# Tuning a nanobody against a Pedobacter DjlA domain protein

The surface this nanobody covers combines helices, a loop and the C-terminal tail, with acidic side chains lying among aromatic and aliphatic ones. It belongs to a co-chaperone DjlA N-terminal domain-containing protein from Pedobacter. All structures and binding effects here are computed rather than measured, so they may be mistaken.

Target: MLRRDLITAEIQKLAQVLARIMGLKLEGKLAEADDLLMESLVNNFGITPEELFSSNSSEFEALLTEKEFPAEKLEMLSQFLYSQFDPSVINPRNDSFAEKLYLIYYLLETKHHIINMTNLDRQKLVDQYLNT

Starting nanobody: QVQLVESGGGLVQAGGSLRLSCAASGFTFSRNIMHWYRQAPGKEREWVAAINAGGGSTHYADSVKGRFTISRDNAKNTVYLQMNSLKPEDTAVYYCNVAVKVGEYSREHYWGQGTQVTVSS

In silico complex, binder last:
Amino acid sequence: MLRRDLITAEIQKLAQVLARIMGLKLEGKLAEADDLLMESLVNNFGITPEELFSSNSSEFEALLTEKEFPAEKLEMLSQFLYSQFDPSVINPRNDSFAEKLYLIYYLLETKHHIINMTNLDRQKLVDQYLNT
Amino acid sequence: QVQLVESGGGLVQAGGSLRLSCAASGFTFSRNIMHWYRQAPGKEREWVAAINAGGGSTHYADSVKGRFTISRDNAKNTVYLQMNSLKPEDTAVYYCNVAVKVGEYSREHYWGQGTQVTVSS
């Protein structure tokens, strides 16, 4: 069980990385934003590109269970993945983001009891992408 | 049982055209995104094109943009790939693919047997 002050410090550092990713996107530096996302997934979440893009939902759920992320860190993971999700483009990469995001929002709601308008709206958008 | 059956491949001269078809059964075709992939000898399978369930949104790998067109006929449960201005590097086995929901939040990927496209120089 992680101490609350250590979790808060980690979440603050992750938020700074996310802001950097979003800033790179706004500058049109999409490759750099992607590289930073992938680096952060490995270094901070222990999730490799292969685990993200080549796993099915059951395998990814098992991975998340093994990691035992606090609710706040799982929510931050959803924000990282959403930062690179583009519902206007259909390709295998976006499919993987959508599949993993839907699972994460489901777990946040059902296992961690986190319900907010942002996650509900994003889950709906992801669901529409997957089912239309 | 999900089935995907590709057809329409063959031998064609560079600059020529082919139209591939993929007949689908065993799932609700009209509710699923359809993809085309290809695999050249000795290479990994690569994505080529996607079309949304309704057919109104299409997407392509950079290597085929402007030359290939994906379309679908939901009444016939069939997705198509019109390939124009073919190049020798388009030589590959072409596969259609679908991810079908099998659980509350899980999907399984299904593949056809593939159809061979050979573009001679």

Numbering is sequential along each chain, not by an antibody scheme. Initially, binder I33, H35, Y37, W47, A50 and H59 gather around target V89 to P92, while Y105 and R107 in CDR3 reach the helix bearing target E99 and Y102. Each candidate adds substitutions to the working design, the best so far, and is compared with it.

## Candidate 1: A53Y, H59L, R107M

With A53Y and H59L in CDR2 and R107M in CDR3, predicted binding is weaker. No reliable complex emerges, so only the old contacts offer clues. Binder A53 sits against target T132, H59 against V89 and I90, and R107 hydrogen-bonds to N131 and the L130 backbone. Methionine cannot reproduce those bonds, and tyrosine may crowd the tail. The starting design stays.

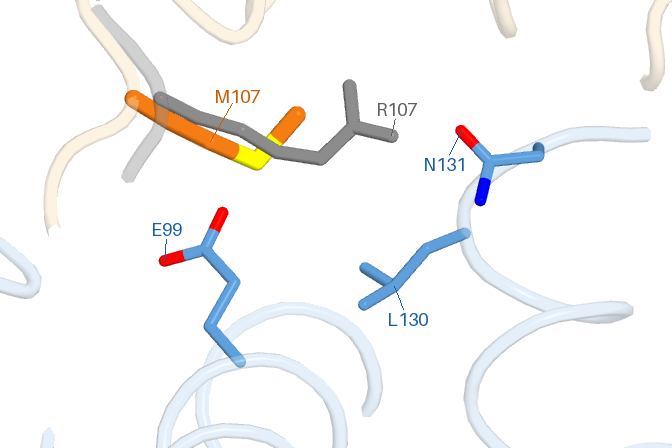
R107M overlaid on the earlier pose near target E99, L130 and N131, with the old side chain gray, the new one orange and target residues blue. Dashes in these pictures mark polar contacts in a single prediction; the text goes by what most predictions agree on, which may be fewer bonds.

## Candidate 2: K101R, R107F

The CDR3 pair K101R and R107F is expected to enhance affinity. Binder F107 gives up arginine's hydrogen bonds but keeps target E99 and L130, adds Y102 and T132, and bonds through its backbone to target S57. Binder R101 grazes Y102 and T132, where lysine had no lasting contact, and the E104 backbone gains a bond to Y102. A ring plausibly suits this partly hydrophobic patch, although the two substitutions cannot be separated. Both enter the working design.

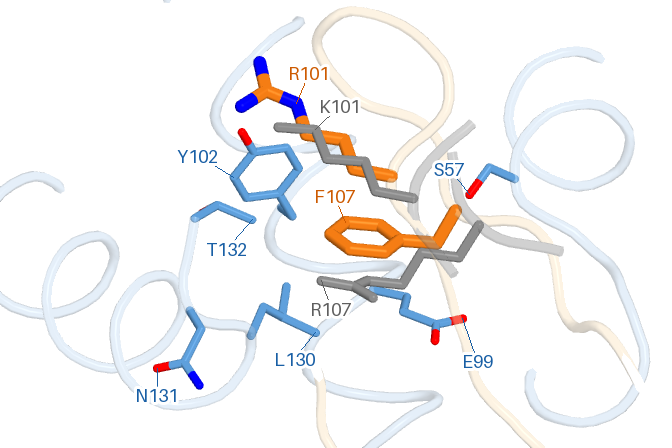
R107F and K101R with target S57, E99, Y102, L130, N131 and T132.

## Candidate 3: Y105F

Y105F, in CDR3, is predicted to diminish binding. In the working design, binder Y105 hydrogen-bonds to target E61 while lying against Y102, L103 and Y106. Phenylalanine keeps most of that packing but loses the bond and the Y102 contact, and a new backbone bond from binder R31 to target N131 does not compensate. The carboxylate of E61 apparently prefers a donor, so tyrosine stays.

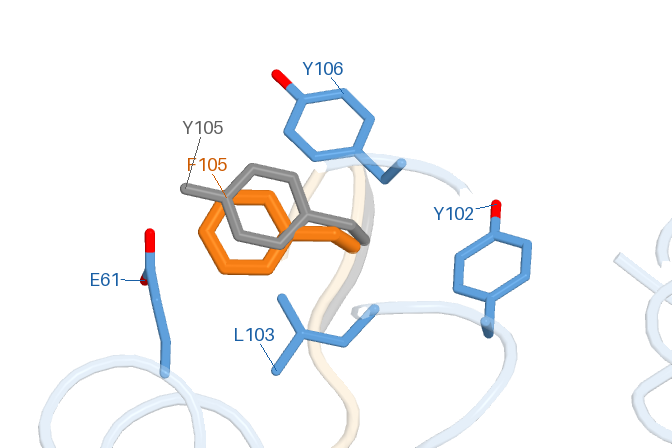
Y105F beside target E61, Y102, L103 and Y106.

## Candidate 4: N52I, H59W, F107R

Combining N52I and H59W in CDR2 with F107R is expected to hurt badly, and the binder finds no convincing placement. Binder N52 only brushes target I90, but H59 rests on V89 and I90, where tryptophan may be too large. Restoring arginine also removes the ring contacts of F107. Any of these could contribute, and none is kept.

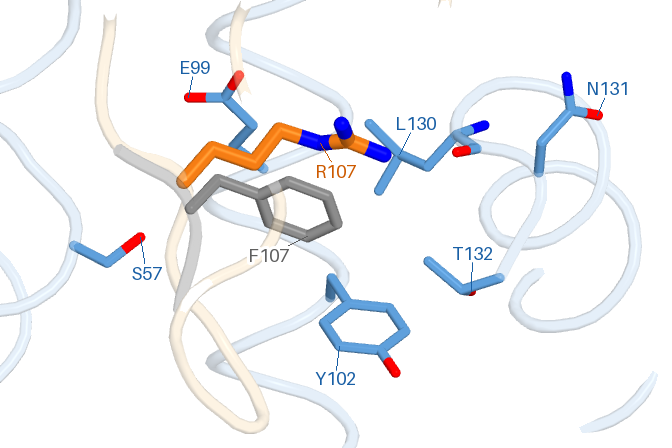
F107R overlaid on the earlier pose, with target E99, Y102, L130 and T132.

## Candidate 5: R31N, H59M, H109L

Predicted binding is much weaker with R31N, H59M and H109L, which span all three CDRs. The binder adopts another pose: M59 meets target L6 instead of V89 and I90, L109 meets Q16, and N31 loses arginine's light touch on the tail. Leucine cannot make the hydrogen bond from binder H109 to target E99, which may help anchor the original pose. The set is dropped.

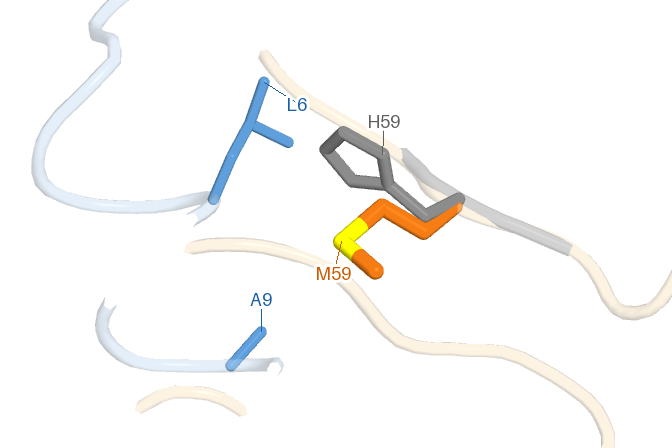
H59M near target L6 and A9, with the old binder overlaid on the new pose.

## Candidate 6: H35T, A50T, Y105N

H35T, A50T and Y105N together are expected to reduce affinity sharply, and the modelled pose is uncertain. Binder H35 in CDR1 hydrogen-bonds to target D95, which threonine may be too short to reach. Position 50 in CDR2 gains a polar branch beside target I90, while asparagine lacks the broad face that Y105 presents to L103 and Y106. Nothing carries forward.

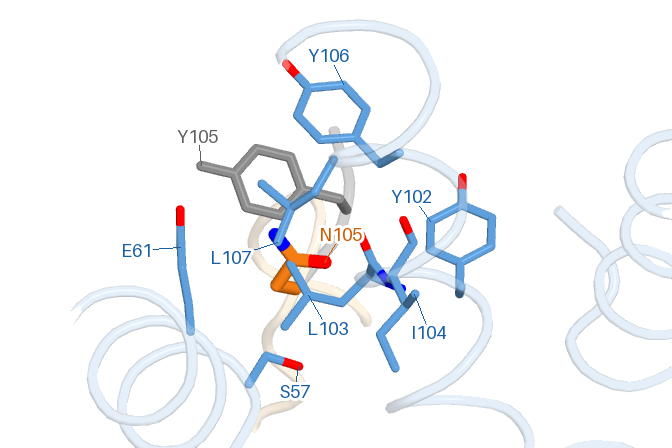
Y105N overlaid on the earlier pose, with target E61, Y102, L103 and Y106.

## Candidate 7: I33M

On its own, I33M in CDR1 is predicted to diminish binding greatly, leaving no dependable pose. Binder I33 nestles against target I90 and Y129. Methionine is also hydrophobic but longer, unbranched and more flexible, so shape seems to matter here. Isoleucine stays.

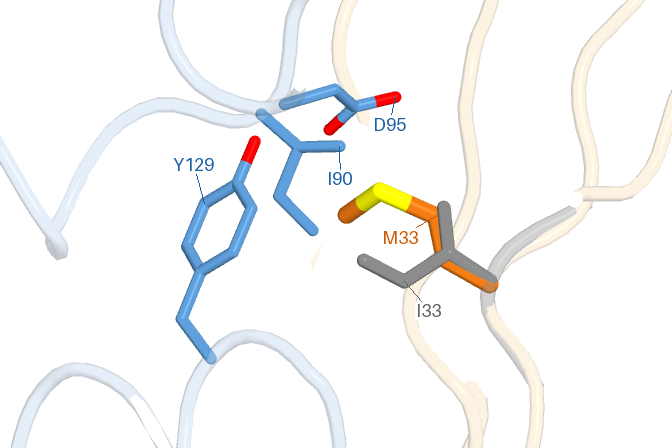
I33M overlaid on the earlier pose, near target I90, D95 and Y129.

## Candidate 8: H35V, A50M, H59L

For H35V, A50M and H59L, predicted binding is far weaker, and the complex is unresolved. Valine cannot hydrogen-bond to target D95, methionine adds bulk where alanine already meets I90, and leucine replaces the ring against V89. Extra hydrophobicity evidently does not guarantee a fit around this loop. All are discarded.

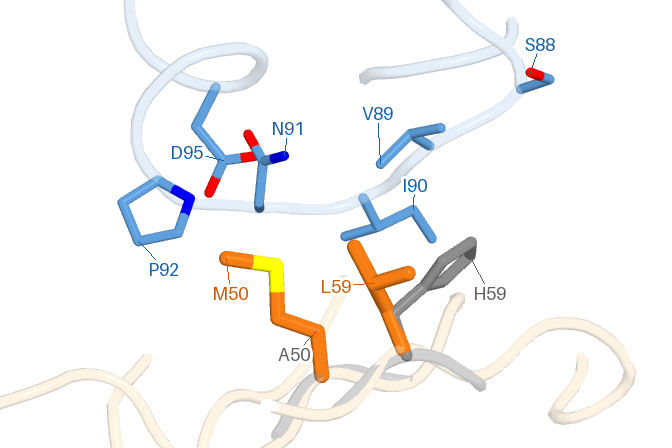
H59L and A50M overlaid on the earlier pose, with target S88 to P92 and D95.

## Candidate 9: R31Q, N52F

R31Q in CDR1 with N52F in CDR2 is expected to hurt considerably. Binder R31 only skims target L130 to T132, and N52 skims I90, yet the candidate has no trustworthy pose. Phenylalanine may not fit beside I90, but such light contacts explain little. The working design stands.

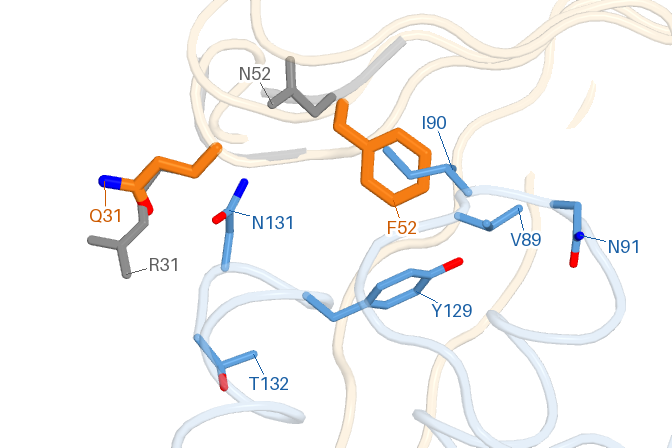
N52F and R31Q overlaid on the earlier pose, with target I90, Y129, N131 and T132.

## Candidate 10: A99G

A99G, at the base of CDR3, is predicted to boost binding substantially. Binder A99 makes slight contact with target E99, and glycine makes none that persists; elsewhere, binder H35 gains contact with target N91. These small shifts hardly account for the effect. Removing the methyl group may relieve crowding or let CDR3 bend more favorably. G99 joins the working design.

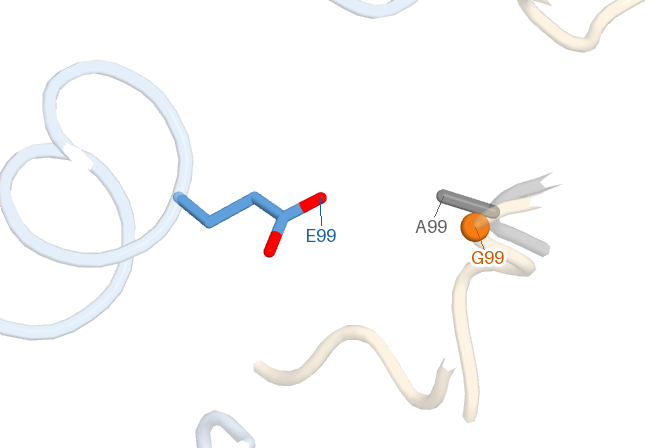
Binder substitution A99G beside target E99.

## Candidate 11: A53V, Y105E, S106A

With A53V, Y105E and S106A, predicted binding is much weaker. Binder E105 still touches target L103 and Y106 but puts a negative charge beside E61, where tyrosine offered a hydrogen bond. V53 keeps alanine's contact with target N131, and A106, like serine, only grazes the target. Binder H35, H59 and R101 also lose contacts. Repulsion is the likeliest explanation, though not isolated, and the set is rejected.

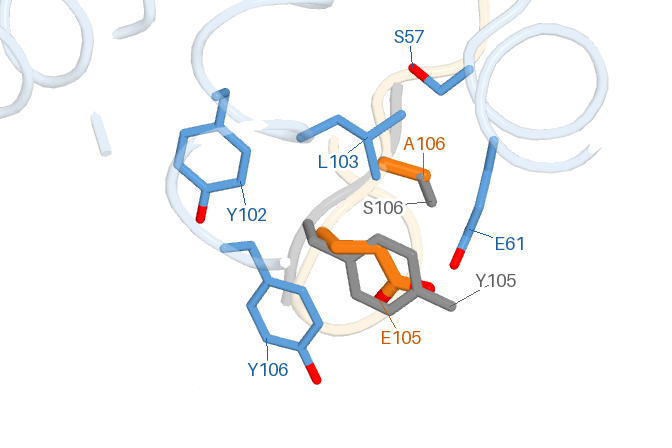
Y105E and S106A with target S57, E61, Y102, L103 and Y106.

## Candidate 12: S57T, Y105R, S106L

S57T in CDR2, together with Y105R and S106L, is expected to help. Binder R105 forms a salt bridge with target E61 and still lies along L103 and Y106, pairing a complementary charge with a long aliphatic stem. L106 covers target S57, S58 and E61, where serine hardly reached, and binder T57 sits more fully against I90. Binder E104 gains contact with target Y106, while H59 loses a bond to the S88 backbone. The credit cannot be divided, and all three carry forward.

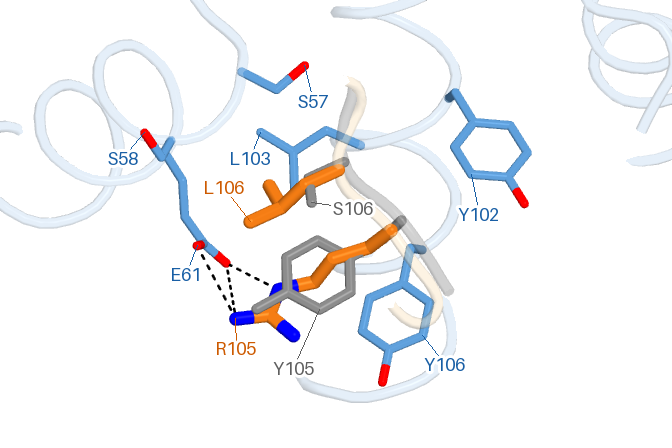
Y105R and S106L with target S57, S58, E61, L103 and Y106.

## Candidate 13: I33V, L106F, F107Y

I33V, L106F and F107Y are expected to reduce affinity steeply. The shorter V33 keeps target I90 but loses Y129. Binder Y107 gains a hydrogen bond to the L130 backbone but loses Y102 and T132, while F106 adds target L103. Binder H35, N52 and T57 lose packing against the target's loop, suggesting a looser fit that the new contacts cannot offset. None is adopted.

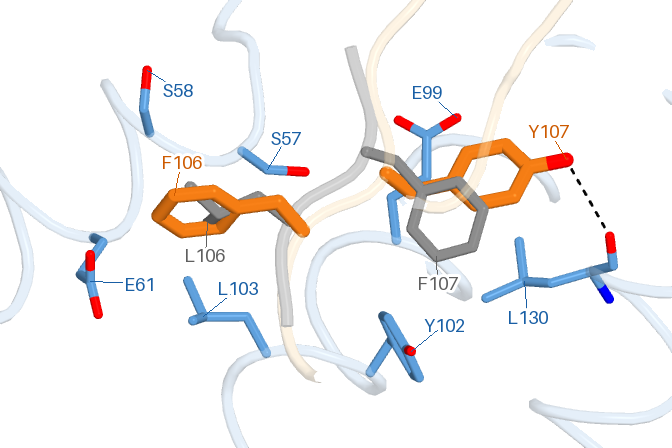
F107Y and L106F with target S57, E61, E99, Y102, L103 and L130.

## Candidate 14: L106G, E108Y

Predicted binding is weaker after L106G and E108Y in CDR3. Binder Y108 preserves glutamate's contact with target N56 and hydrogen bond to S58, and F107 gains a backbone-to-backbone bond with target S57. Glycine, however, gives up leucine's cover of S58 and E61, and binder R105 loses packing against E61. A more flexible loop may support that arginine less well. The working design is unchanged.

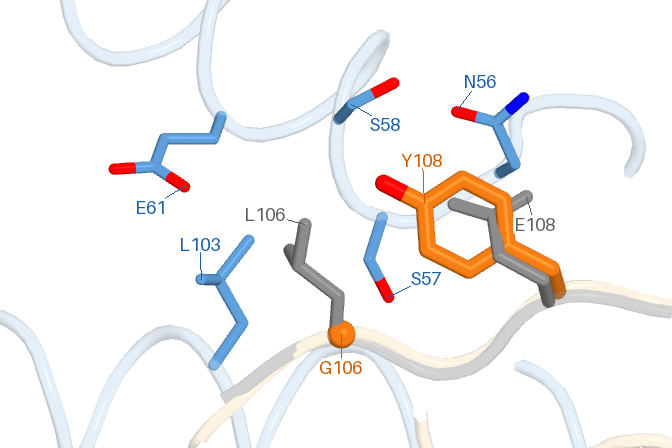
E108Y and L106G with target N56, S57, S58 and E61.

## Candidate 15: S30P, G103S, L106S

S30P in CDR1, with G103S and L106S in CDR3, leaves predicted binding about the same. Binder position 30 still brushes target N131, and 103 still has no persistent partner. S106 only skims target S57 and Y102, while binder R101 loses packing on Y102 and E108 its bond to S58. Leucine thus seems dispensable, at least in this combination, but the working design is retained.

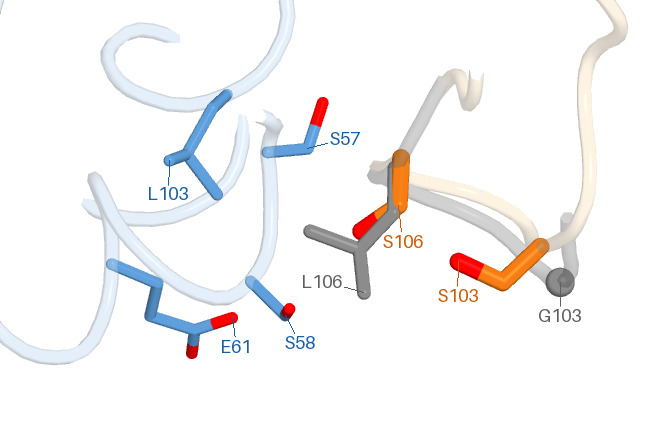
L106S and G103S with target S57, S58, E61 and L103.

## The resulting design

Candidate 12 is the best overall, carrying S57T, A99G, K101R, Y105R, S106L and R107F. Its predicted binding is far stronger than the starting design's, and its interface is modelled with confidence.

Final nanobody: QVQLVESGGGLVQAGGSLRLSCAASGFTFSRNIMHWYRQAPGKEREWVAAINAGGGTTHYADSVKGRFTISRDNAKNTVYLQMNSLKPEDTAVYYCNVGVRVGERLFEHYWGQGTQVTVSS

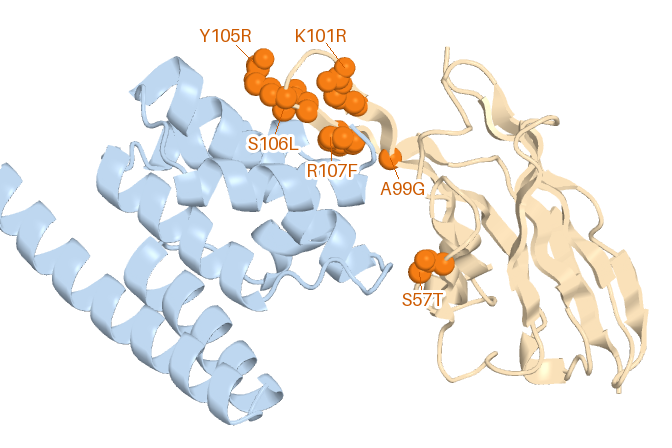
The final complex, with the target pale blue, the binder pale orange and side chains that differ from the start as orange spheres.

## What this target wants

Around target V89 to P92, the predictions favor a close fit from binder I33, H35, W47, A50, N52, T57 and H59. Isoleucine at 33 spans target I90 and Y129, and histidine at 35 supplies a hydrogen bond to D95. Replacing either, replacing H59 or enlarging 50 or 52 always accompanies weaker predicted binding, although only I33M is tested alone.

In CDR3, they favor glycine at 99, phenylalanine at 107 against target Y102 and L130, and a large donor at 105 that serves target E61 while covering L103 and Y106, as arginine or tyrosine does. Binder H109 provides a polar partner for target E99, and 106 appears to accept leucine or serine. They argue against an acid or a purely hydrophobic ring facing E61, and against added bulk around target I90.